Nanobody mutations against a probable Fe(2+)-trafficking protein

The target is the probable Fe(2+)-trafficking protein of Nitrosomonas eutropha.

Target sequence: MARNVQCIKLGCEAEGLDFPPYPGELGKRIFENVSREAWGQWIKHQTMLVNEMRLSMADIKARKYLATQMEAYFFGEGAEQPVGYVPPEK

Starting nanobody, numbered sequentially along the chain: EVQLVESGGGVVQPGGSLRLSCAASGFTSSNYVDAWYRQAAGIERELIASIFSLGDTEYVDSVKGRFTISRDNSENTMYLQMNSLRAEDTGLYYCARMDLSTRGESYWGQGTLVTVSS

All structures and binding effects here are computed predictions, and none has been measured.

The first variant carries A96W, in CDR3, where the small Ala96 lies against target Phe19. It comes out behind in the prediction, so the starting design remains the template for further mutations. Trp96 touches target Asp18 and Phe19, but binder Tyr37 loses its hydrogen bond to the Asp18 backbone. Phe19 also exchanges binder Ala35 and Tyr37 for Leu47, Ser50 and Phe52, a rearrangement that may cost more than it gains.

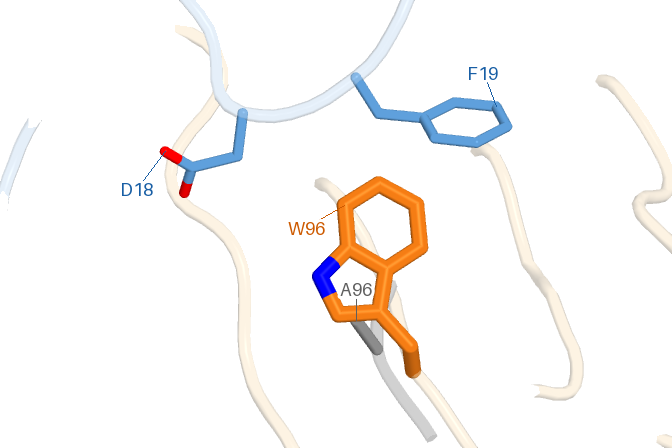
A96W, with the old side chain in gray, the new one in orange, and target Asp18 and Phe19 in blue. Dashes in these pictures mark polar contacts in a single prediction; some don't hold up in repeat predictions, and the text doesn't count them.

S106T changes a CDR3 serine that touches and hydrogen-bonds to target Asp18. The prediction puts it slightly ahead, and it becomes the template. Thr106 keeps the bond and also reaches target Phe19, plausibly through its extra methyl group.

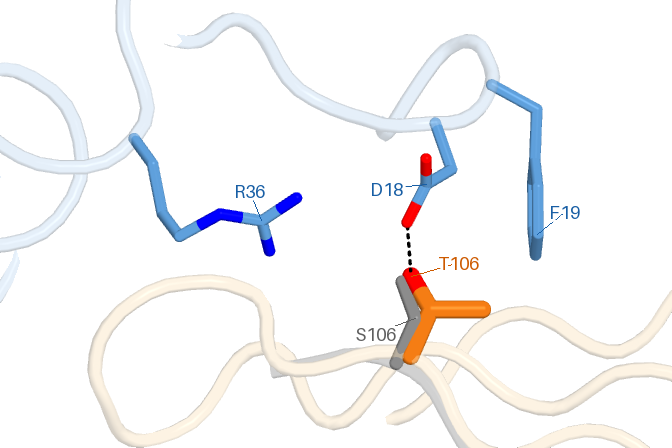
S106T with target Asp18, Phe19 and Arg36.

In CDR2, L54M replaces a leucine resting against target Arg63. The variant comes out about level and is set aside. Methionine makes the same contact, suggesting that either nonpolar chain serves, while binder Thr106 loses touch with target Phe19.

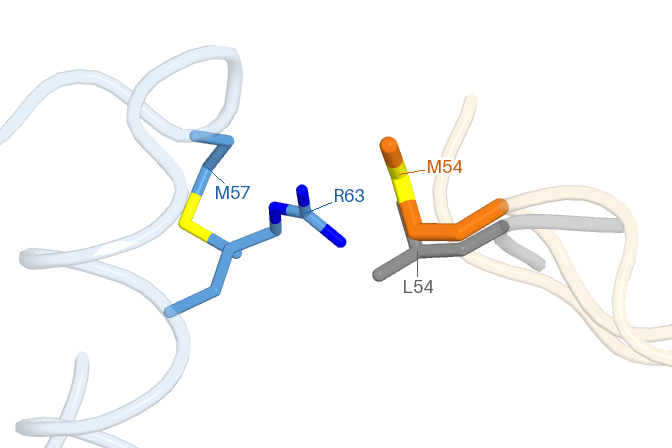
L54M with target Met57 and Arg63.

The next variant combines L54M, E58A and A96W. Leu54 meets target Arg63 and Ala96 meets target Phe19, while Glu58, in CDR2, touches target Pro23 and hydrogen-bonds to the backbone of target Gly24. Together the mutations come out slightly ahead, and all three enter the template.

Met54 and Trp96 retain those partners, whereas Ala58 has no lasting contact. Target Phe19 changes neighbours as it did with A96W alone, and binder Met98 loses target Leu17, but this time the hydrogen bond from binder Tyr37 is not lost. That may help explain why tryptophan is now tolerated, although no single mutation can take the credit.

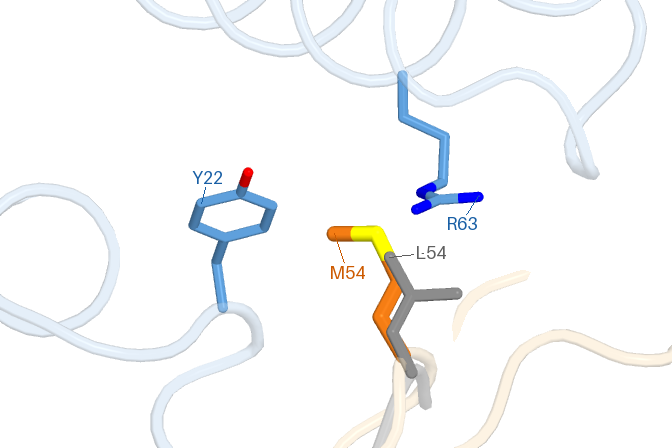
L54M with target Tyr22 and Arg63.

M98I puts a branched side chain in place of the CDR3 methionine lying against target Phe19. This variant falls behind and is dropped. Ile98 touches target Asp18 and Phe19, but the nanobody shifts, gaining contacts with target Tyr22, Ile43 and Leu66 while its own Leu47, Ser50 and Phe52 leave Phe19. Branching near the backbone probably fits this space less well than a flexible chain.

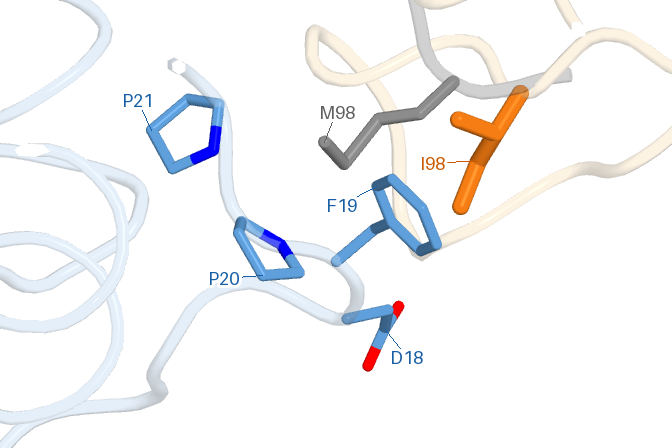
M98I with target Asp18, Phe19, Pro20 and Pro21.

F52Y, L100M and T106K are made together. Phe52, in CDR2, covers target Phe19, Pro21, Tyr22 and Pro23. In CDR3, Leu100 touches target Pro21 and Trp39, with a backbone hydrogen bond to the latter, and Thr106 meets target Asp18. The variant finishes far behind, leaving the template unchanged. It cannot be placed reliably on the target, so contacts cannot show which mutation is responsible.

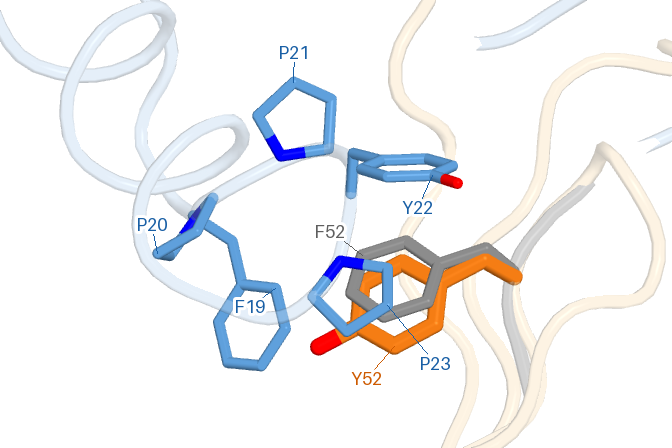
F52Y, with the old binder laid onto the new pose, beside target Phe19 through Pro23.

S30D alters a CDR1 serine that has no consistent target contact. It comes out ahead in the prediction and joins the template. Asp30 has no regular partner either, and binder Phe52 loses target Phe19, so the contacts do not explain the gain.

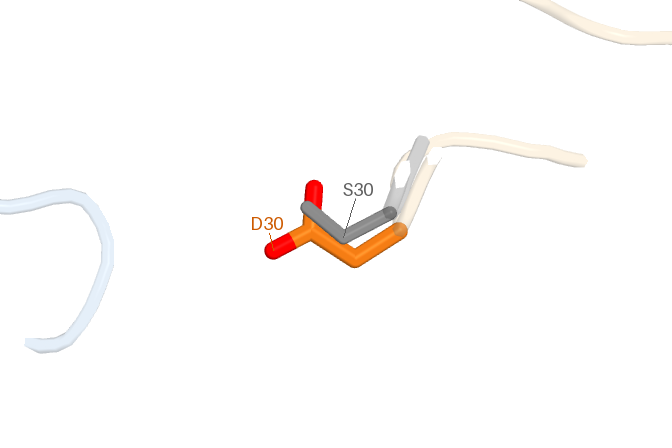
S30D, with no target residue near enough to draw.

A58D places an acid at a CDR2 position where alanine makes no lasting contact. The prediction is essentially unchanged, and Ala58 stays. Aspartate also finds no partner, which probably explains the indifference.

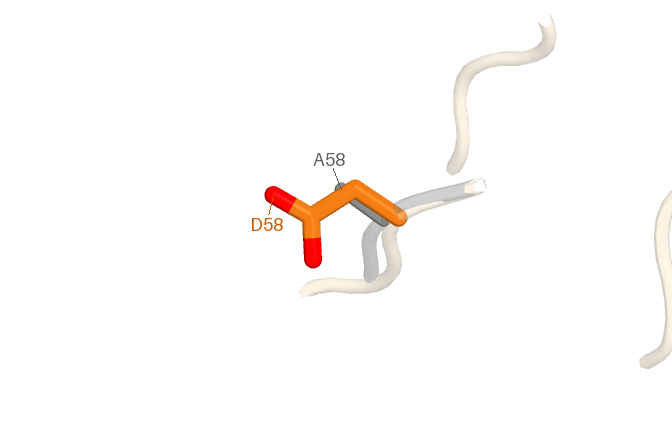
A58D, with no target residue within drawing range.

E105W replaces a CDR3 glutamate that only grazes target Arg36. The result is roughly a tie, so the template keeps Glu105. Trp105 lies against Arg36, as aromatic rings often do with arginine, but binder Leu100 loses its packing against target Trp39. The two effects may cancel.

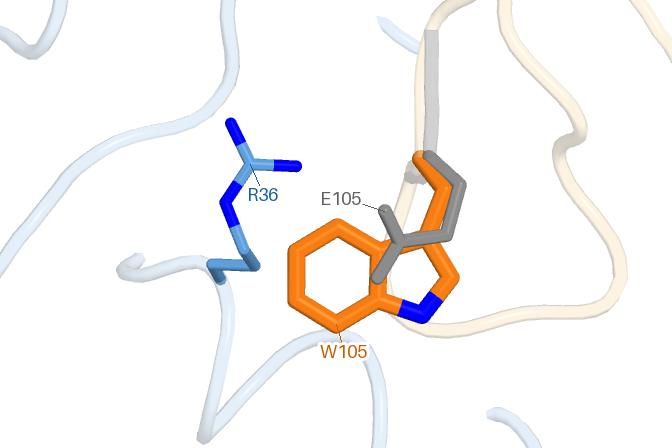
E105W with target Arg36.

R103A shortens a CDR3 arginine that touches target Arg36 and bonds to it through the binder backbone. It too comes out about level and is not kept. The backbone hydrogen bond survives, while the packing against Arg36 goes, as does that of binder Leu100 against target Trp39. The side chain at 103 seems to contribute little overall.

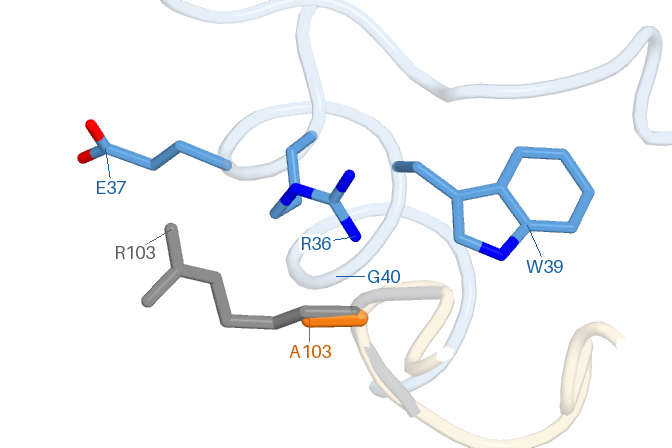
R103A with target Arg36, Glu37, Trp39 and Gly40.

Another variant joins M54E, L100V and T102M. Met54 touches target Arg63, Leu100 touches target Pro21 and Trp39, and the CDR3 backbone at Leu100 and Thr102 hydrogen-bonds to Trp39. The prediction places it far behind, and it is discarded. No dependable binding arrangement emerges. A shorter residue at 100 or a longer one at 102 might disturb the loop, but the new charge at 54 could also be responsible.

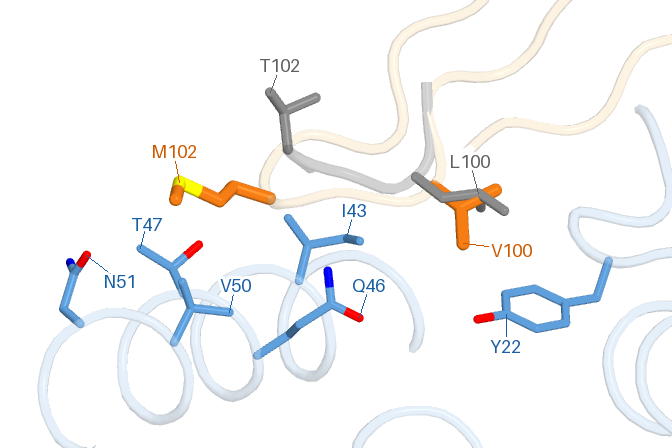
T102M and L100V, with the old binder laid onto the new pose, beside target Tyr22, Ile43, Gln46, Thr47, Val50 and Asn51.

F52N exchanges the CDR2 ring spanning target Pro21, Tyr22 and Pro23 for a small amide. This variant comes out far behind, and Phe52 stays. Asn52 only brushes Pro23. Binder Met54 picks up Tyr22 and Pro23, and binder Arg103 comes near the similarly charged target Lys44. The likely main cost is the lost aromatic face, which suits proline rings well.

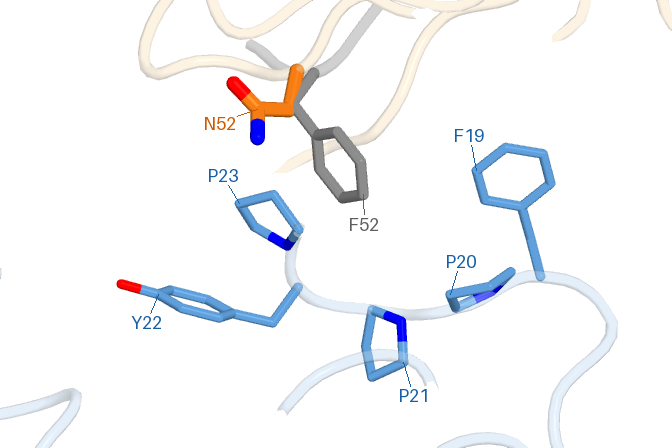
F52N with target Phe19 through Pro23.

F52N is next paired with D56F and W96A. In the template, Phe52 spans target Pro21 to Pro23, Asp56 of CDR2 touches Pro23, and Trp96 meets target Phe19. The combination trails far behind and is not adopted. Phe56 contacts Pro23, but Asn52 and Ala96 scarcely reach Pro23 and Phe19, respectively. Phe19 trades binder Leu47 and Ser50 for Ala35, and binder Arg103 loses its backbone bond to target Arg36. A ring at 56 apparently cannot make up for the two removed.

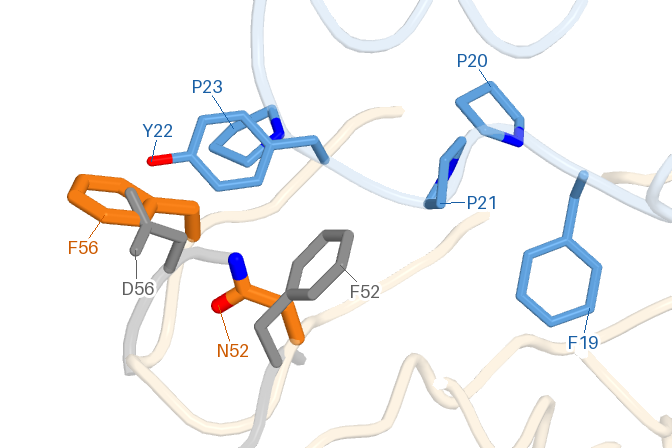
F52N and D56F with target Phe19 through Pro23.

M98E introduces a charge where the CDR3 methionine touches target Phe19 and Pro21. It lands far behind in the prediction, so Met98 is retained. There is no trustworthy placement to inspect, but burying a carboxylate against nonpolar rings, near target Asp18, is probably costly.

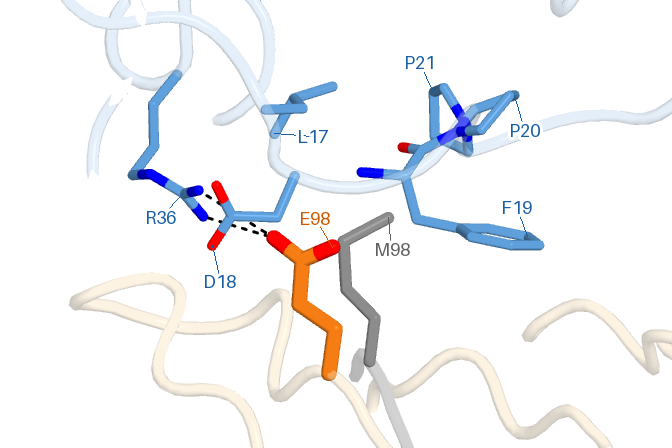
M98E with target Leu17 through Pro21 and Arg36.

L100M alone changes the leucine that contacts target Pro21 and Trp39. The variant comes out about even, and the template stands. Met100 preserves both contacts and the backbone bond to Trp39, although binder Thr102 loses its own. Methionine seems an adequate substitute, which points to F52Y, T106K or a combined effect in the earlier variant containing L100M.

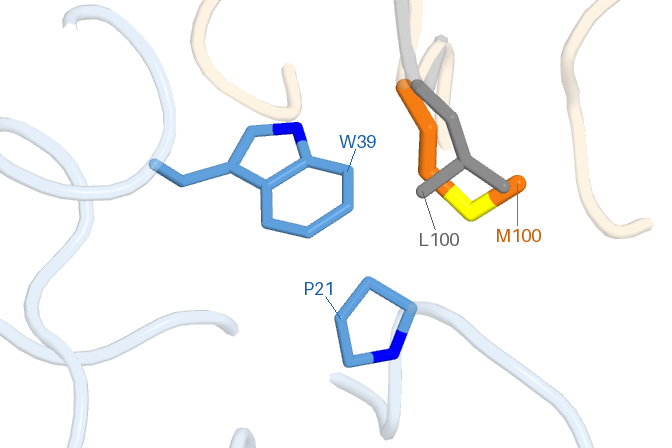
L100M with target Pro21 and Trp39.

R103K swaps the CDR3 arginine beside target Arg36 for another positive residue. The prediction hardly moves, and Arg103 remains. Lysine keeps both the packing and the backbone bond, while binder Met54 gains target Tyr22 and binder Thr102 loses its bond to target Trp39. As with alanine, the backbone appears to matter more here than the side chain.

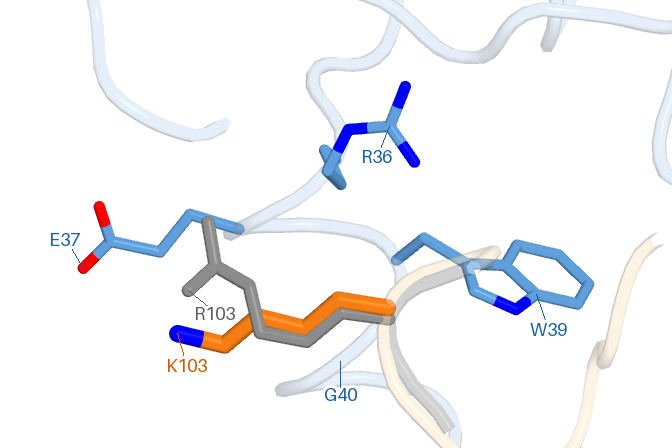
R103K with target Arg36, Glu37, Trp39 and Gly40.

The best design overall carries S30D, L54M, E58A, A96W and S106T. It comes out far ahead of the starting nanobody in the prediction, with moderate confidence in its modelled interface.

Final sequence: EVQLVESGGGVVQPGGSLRLSCAASGFTSDNYVDAWYRQAAGIERELIASIFSMGDTAYVDSVKGRFTISRDNSENTMYLQMNSLRAEDTGLYYCWRMDLSTRGETYWGQGTLVTVSS

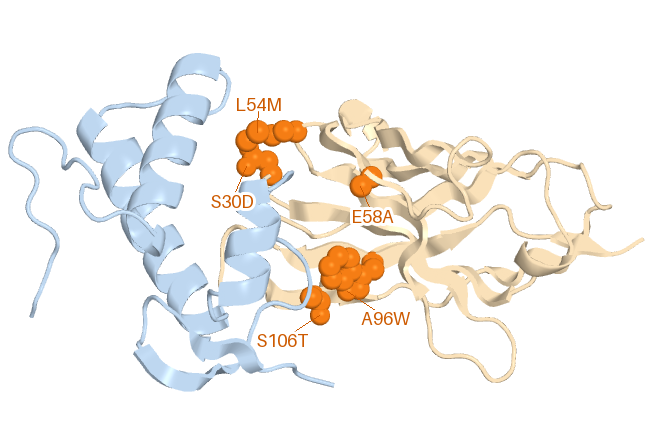
The final complex, with the target in pale blue, the binder in pale orange, and side chains that differ from the start as orange spheres.

Against this target, the predictions favor nonpolar cover for the loop from Phe19 to Pro23. The clearest preferences in the binder are an aromatic Phe52 and a flexible, uncharged Met98. Binder Val33, Leu47, Ser50 and Trp96 also surround target Phe19, though tryptophan is favored only as part of a combination. Leucine or methionine serves at binder positions 54 and 100, and threonine is slightly preferred to serine at 106, beside target Asp18.

The CDR3 backbone at 100 and 102 to 104 supplies hydrogen bonds to target Trp39 and Arg36, while the side chains at binder positions 58, 103 and 105 tolerate the changes tried. Aspartate is favored at binder position 30 for no visible reason. The predictions argue against a small polar residue at 52, against branching or an acid at 98, and against assuming that a mutation behaves the same alone as in company.